Researcher: The target is a bacterial thioredoxin-like fold domain-containing protein: MKIKVLGTGCAKCDQLERDVINCLAEMDVAADVEKVKDINKIMDYKVMLTPALVINDKVKVSGKAPKKTEIEKLIKEELS

The starting nanobody, numbered sequentially along its chain, is: QVQLQESGGGLVQAGGSLRLSCAASGRTDNILEMGWFRQAPGKEREFVAAVILRDGSAYNADSVKGRFTISRDNAKNTVSLQMNSLKPEDTAVYYCAAVRLNKYTGRLEYYWGQGTQVTVSS

A model of the two together, with the target as the first chain:
Amino acid sequence: MKIKVLGTGCAKCDQLERDVINCLAEMDVAADVEKVKDINKIMDYKVMLTPALVINDKVKVSGKAPKKTEIEKLIKEELS
Amino acid sequence: QVQLQESGGGLVQAGGSLRLSCAASGRTDNILEMGWFRQAPGKEREFVAAVILRDGSAYNADSVKGRFTISRDNAKNTVSLQMNSLKPEDTAVYYCAAVRLNKYTGRLEYYWGQGTQVTVSS
């Protein structure tokens, strides 16, 4: 499972990364987590708003930092 | 410090067409993308279409694919949304949006227009 947090280092971007890492630990799920700050790489995902959450190359959320319960749901969706 | 001005909204019958325009003014250096969002009554605002200004590549929401085309005008800081085969469910307030890179902070800044009403009657 590959998880990418897109954003240029704003507070919401950092919060999203922390929440993803905490959710993975609580769920005992192994995943590669990368924070993508390079603007050219962010634009390649074709999202207009950041922060964005990408799981296995699928854009799950754009323009908000979802709550931990939503993050857990999104991770579970990609486990099956 | 970017101002966005929408125009071209209005009332149209289903199956008809409208063309929206958005002009950016103020600090328009380093605008990376411009696009359109819409919000129908009682719904969350949703993405419609965007164009990357440096190369003109565009992308659309699935719900409008094949019907709506975003393009940039020769002025570079003006974008248009051609809306064809309009349906009553396209009725919404349409908002222009811009993403600007602040080169001093390295952060992205987001700017929004006041919105223009599009109403599609059956």

Modeller: Nothing here is measured; every structure and every effect on binding is a model's prediction.

Researcher: If we swap in p.Glu33Gln + p.Leu101Phe, does the binder hold the target any differently?

Modeller: Yes, it is predicted to hold on better, and both edits carry forward. In CDR1, Glu33 lies against the target's Met43 and Met48. Gln33 keeps the Met48 contact and hydrogen-bonds to the target's Val47 backbone, plausibly because an amide can donate a bond where a carboxylate cannot. In CDR3, Phe101 meets the target's Ile39, as leucine does. Either edit could account for the gain.

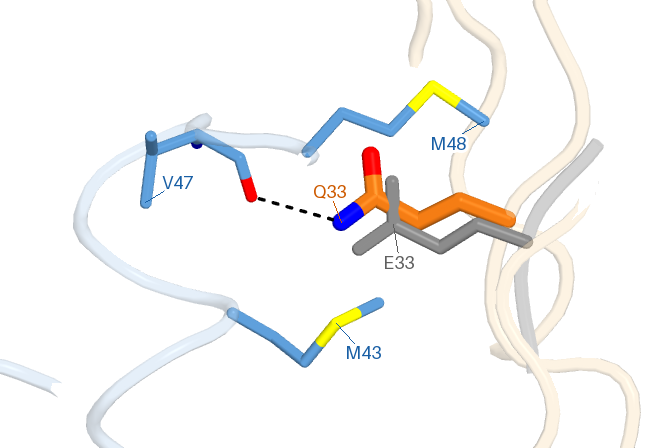
The p.Glu33Gln edit, old side chain gray and new orange, with target Met43, Val47 and Met48 in blue. The close-ups each come from a single predicted structure, whose polar contacts are dashed; the description keeps to bonds found in a majority of the models.

Researcher: If we introduce p.Ala50Trp, should we expect an improvement?

Modeller: No, expect a steep decline. Ala50, in CDR2, just grazes the target's Met48. With tryptophan there is no reliable bound structure, which may mean the large ring has no room.

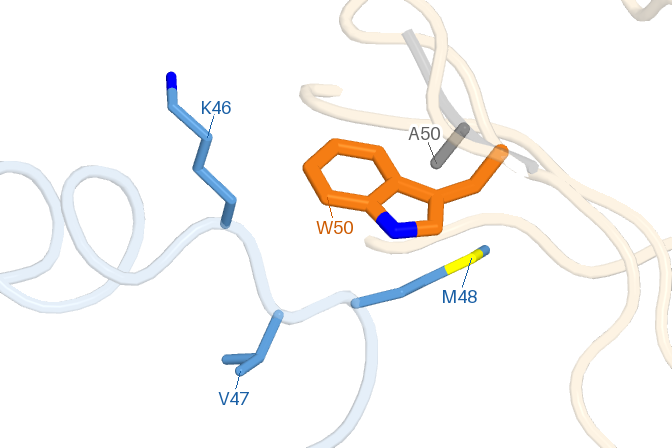
The p.Ala50Trp edit with target Lys46, Val47 and Met48.

Researcher: Does p.Ile52Met + p.Val99Tyr compromise binding relative to the working design?

Modeller: Yes, severely, the model predicts. Ile52 in CDR2 rests on the target's Met43, and Val99 in CDR3 on its Met48. The variant cannot be placed on the target with confidence. Compact, branched side chains may fit these methionines better, though neither edit can be blamed individually.

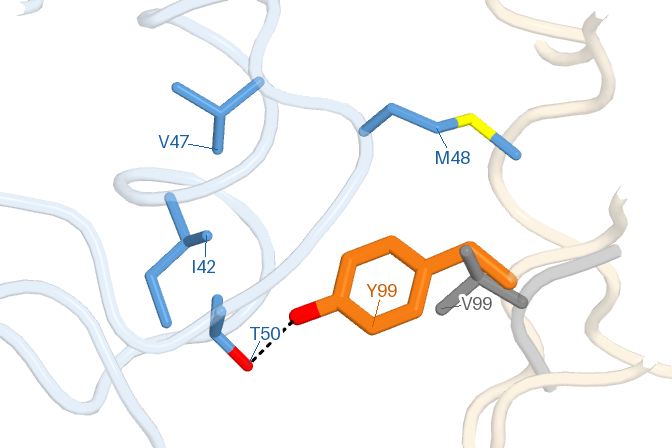
The p.Val99Tyr edit with target Ile42, Val47, Met48 and Thr50.

Researcher: Does p.Tyr110Glu leave the target bound more firmly?

Modeller: Yes, more firmly in the prediction, so it joins the working design. Tyr110, in CDR3, lies against the target's Leu49 and hydrogen-bonds to its Thr50, at both backbone and side chain. Glutamate keeps only the Leu49 contact, so the contacts don't explain the gain.

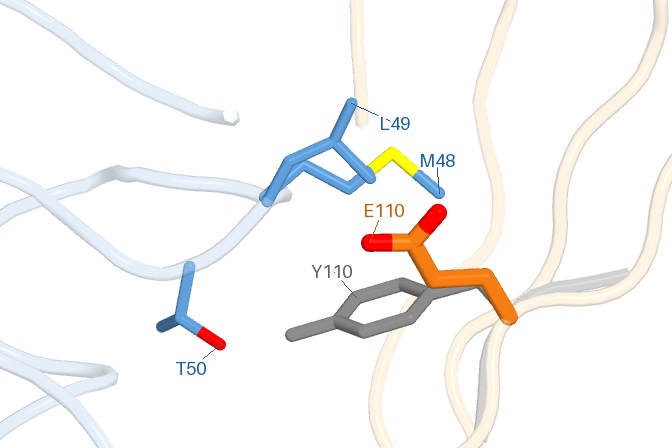
The p.Tyr110Glu edit with target Met48, Leu49 and Thr50.

Researcher: Does p.Tyr59Gln favour binding or disfavour it?

Modeller: The model strongly disfavours it. Tyr59, in CDR2, leans on the target's Lys46 and Val47 and hydrogen-bonds to the backbone of Val47 and Met48. Glutamine retains just the Lys46 contact, probably lacking the reach and rigidity to bond along that loop.

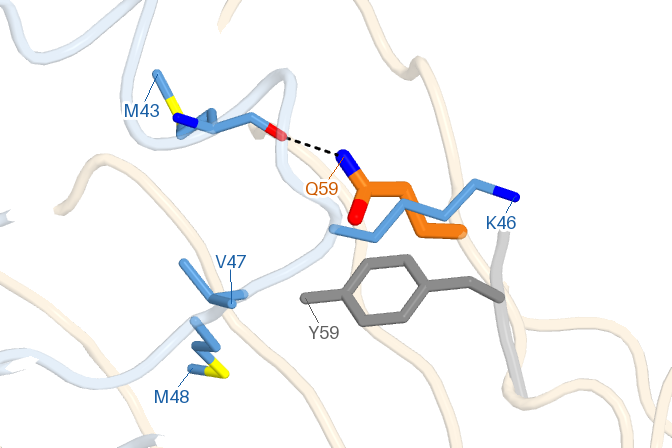
The p.Tyr59Gln edit with target Met43, Lys46, Val47 and Met48.

Researcher: What does p.Leu32Phe + p.Gly106Ile do to affinity?

Modeller: It reduces predicted affinity. In CDR1, Leu32 only skims the target's Ile39 and Met43, whereas Phe32 presses against both. In CDR3, position 106 brushes the target's Thr8 either way, and the binder's Leu108 gains a backbone hydrogen bond to that threonine. These added contacts leave the decline unexplained.

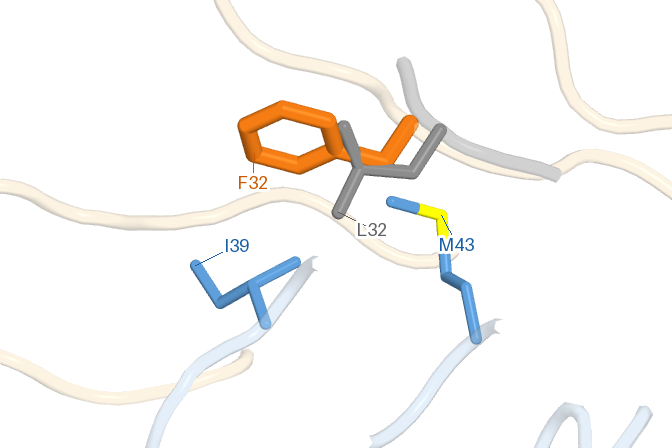
The p.Leu32Phe edit with target Ile39 and Met43.

Researcher: If we swap in p.Arg107Leu, does the binder's hold change?

Modeller: Yes, the modelled hold improves, and the edit is kept. Arg107, in CDR3, makes only glancing contact with the target's Thr8 and Gly9. Leucine settles against the target's Cys10, suggesting that this loop suits a nonpolar partner better than a long, charged one.

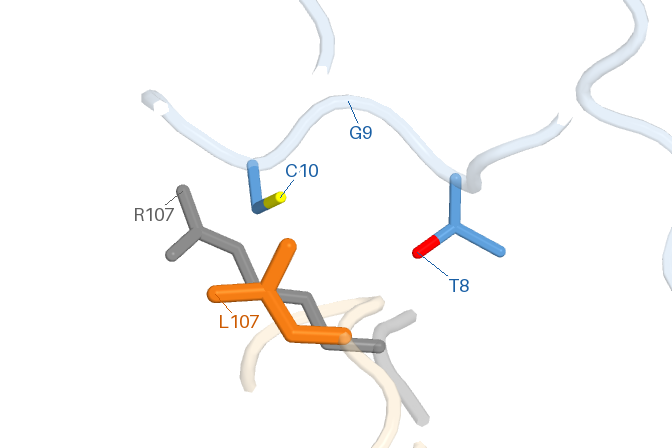
The p.Arg107Leu edit with target Thr8, Gly9 and Cys10.

Researcher: Should we expect p.Leu32Val + p.Met34Phe to improve the binder?

Modeller: Yes, improvement is expected, and both enter the working design. Leu32 by now rests on the target's Ile39, while the shorter valine meets its Met43 instead. Position 34, also in CDR1, hardly reaches the target's Met48 before or after. Phenylalanine might help support the binder's loop, but its share cannot be separated from valine's.

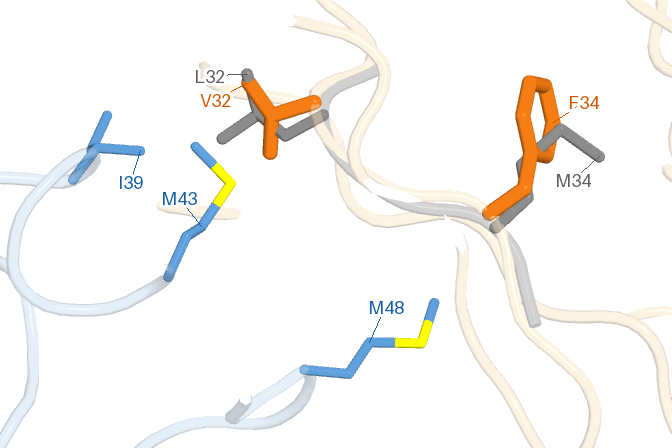
The p.Leu32Val + p.Met34Phe edits with target Ile39, Met43 and Met48.

Researcher: Does p.Glu110Met compromise binding?

Modeller: Yes, predicted binding weakens. Methionine adds the target's Met48 to glutamate's Leu49 contact, but the binder's framework Trp112 loses its own contact with Leu49. That trade may be a poor one.

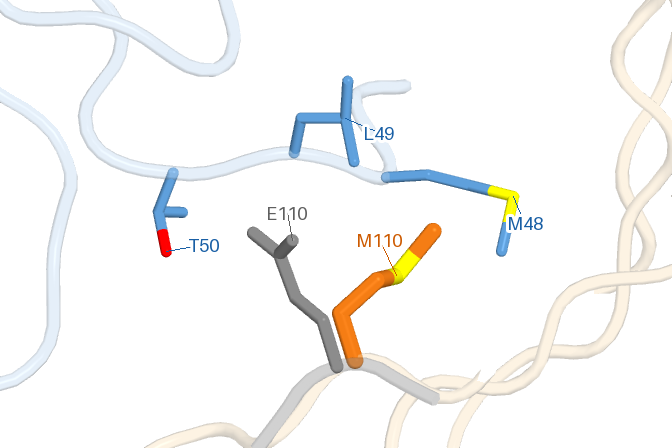
The p.Glu110Met edit with target Met48, Leu49 and Thr50.

Researcher: On the current working design, does p.Tyr59Gln leave the target bound more firmly?

Modeller: No, far less firmly, as modelled. Glutamine still touches the target's Lys46 and now bonds to its backbone, but tyrosine's bonds to the Val47 and Met48 backbone disappear. The binder's Arg54 also stops nestling against the target's Asn40. A bond elsewhere on the loop appears to be no substitute.

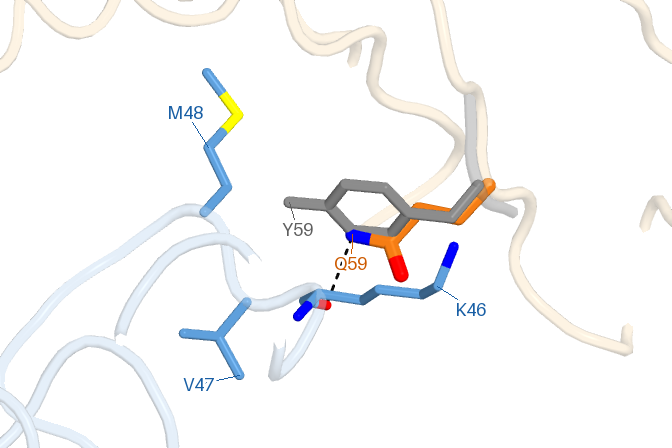
The p.Tyr59Gln edit with target Lys46, Val47 and Met48.

Researcher: Does p.Tyr59Phe + p.Gly106Ser favour binding or disfavour it?

Modeller: The prediction disfavours it. Phe59 lies against the target's Lys46 and Val47 but, lacking a hydroxyl, loses tyrosine's hydrogen bonds. Ser106 keeps glycine's backbone bond to the target's Thr8, and the binder's Ala50 gains contact with Met48. The hydroxyl is the likelier cause, though not isolated. The drop is milder than with glutamine, hinting that the ring also contributes.

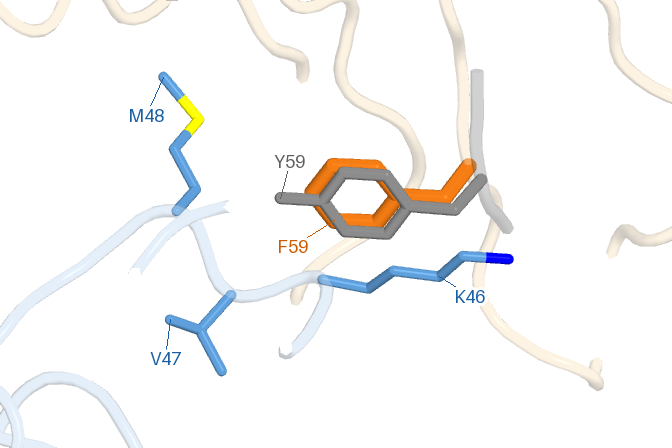
The p.Tyr59Phe edit with target Lys46, Val47 and Met48.

Researcher: What does p.Gln33Ile + p.Ile52Val do to affinity?

Modeller: Computed affinity falls sharply. Ile33 preserves the contacts with the target's Met43 and Met48, and Val52 still meets Met43. But isoleucine cannot make glutamine's bond to the target's Val47 backbone, and the binder's Tyr59 loses its bond to Met48. Those losses may explain the fall, although the shorter side chain at 52 could contribute.

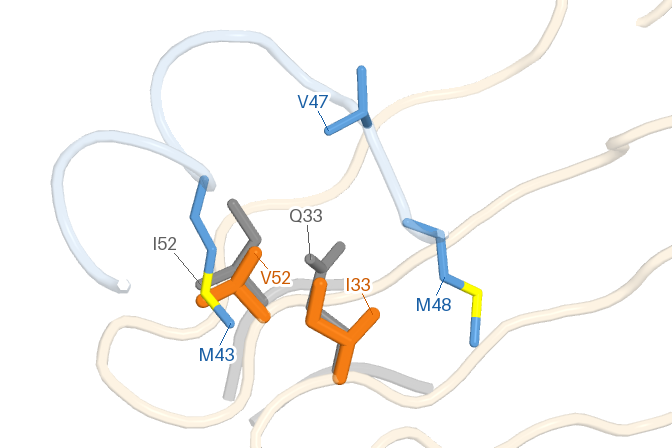
The p.Gln33Ile + p.Ile52Val edits with target Met43, Val47 and Met48.

Researcher: If we swap in p.Arg54Asp, does the binder hold on any differently?

Modeller: Yes, it is predicted to lose much of its hold. Arg54, in CDR2, lies against the target's Asn40, hydrogen-bonds to it and forms a salt bridge with the target's Asp44. Aspartate makes no lasting contact. It is probably too short, and Asp44 would tend to repel it.

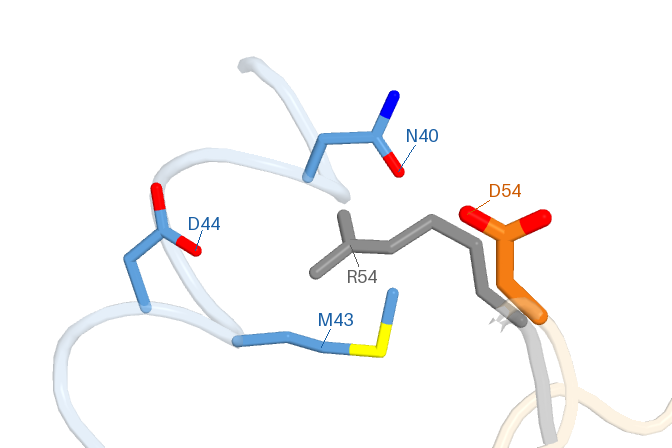
The p.Arg54Asp edit with target Asn40, Met43 and Asp44.

Researcher: If we introduce p.Gly106Lys, should we expect an improvement?

Modeller: No, expect no meaningful change, so glycine stays. Both residues bond to the target's Thr8 through their own backbone, which presumably leaves the lysine side chain little to do.

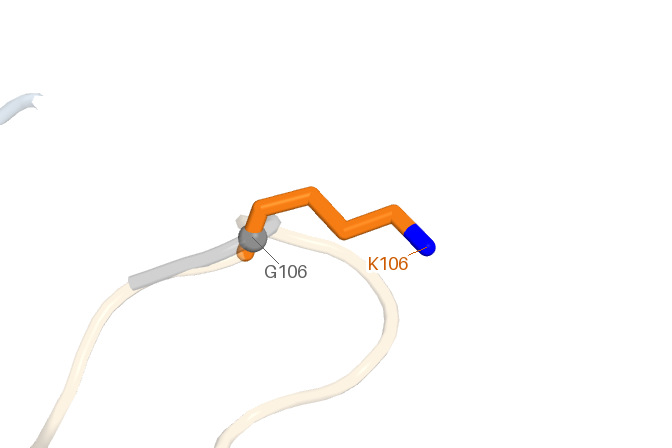
The p.Gly106Lys edit, with no target residue near enough to be drawn.

Researcher: Does p.Tyr59Arg + p.Phe101Ile compromise binding?

Modeller: Yes, heavily, according to the model. Arg59 touches the target's Lys46 and bonds to its backbone, giving up tyrosine's bonds to Val47 and Met48. The binder's Arg54 again stops nestling against the target's Asn40, while Ile101 keeps phenylalanine's contact with its Ile39. The resemblance to the glutamine steps points to position 59, without clearing Ile101.

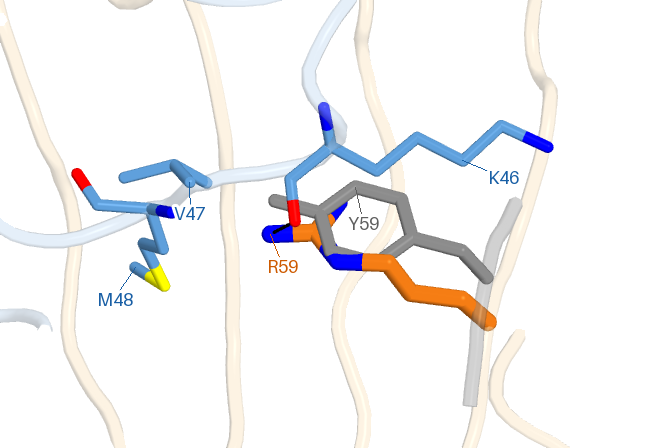
The p.Tyr59Arg edit with target Lys46, Val47 and Met48.

Researcher: Does p.Phe101Trp leave the target bound more firmly?

Modeller: No, about as firmly in the prediction, so phenylalanine stays. Either ring rests on the target's Ile39, and the larger one finds no new partner.

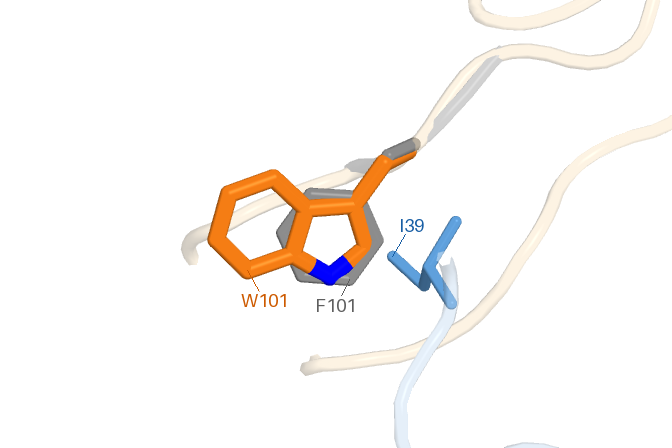
The p.Phe101Trp edit with target Ile39.

Researcher: Which design comes out best overall?

Modeller: The one carrying p.Leu32Val + p.Glu33Gln + p.Met34Phe + p.Leu101Phe + p.Arg107Leu + p.Tyr110Glu. It is predicted to bind far better than the start, with a confidently modelled interface: QVQLQESGGGLVQAGGSLRLSCAASGRTDNIVQFGWFRQAPGKEREFVAAVILRDGSAYNADSVKGRFTISRDNAKNTVSLQMNSLKPEDTAVYYCAAVRFNKYTGLLEEYWGQGTQVTVSS

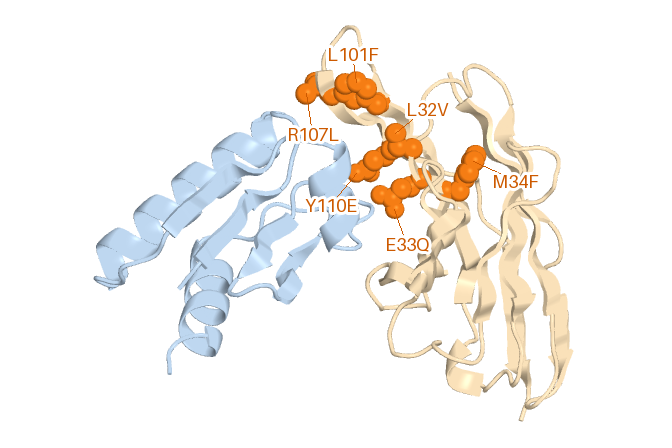
The final complex, target pale blue and binder pale orange, with side chains that differ from the start as orange spheres.

Researcher: What does this target want from a binder?

Modeller: The predictions favour nonpolar cover, secured by well-placed polar bonds. The binder's Val32, Ile52 and Val99 offer compact side chains to the target's Met43 and Met48, while framework Phe37 and Trp112 cover its Leu49. An aromatic ring at binder position 101 suits the target's Ile39, and leucines at 107 and 108 meet the loop from Thr8 to Cys10.

For polar bonds, they favour the binder's Tyr59 and Gln33 against the target's Val47–Met48 backbone, and Arg54 against its Asn40 and Asp44. The binder's framework Glu44 also pairs with the target's Lys64, though no step probes that. At binder position 110, glutamate is preferred to tyrosine or methionine.

They argue against replacing Tyr59, putting an acid at 54 or adding bulk at 50 and, less certainly, against changing 33, 52 or 99. Extra contacts alone do not ensure better predicted binding.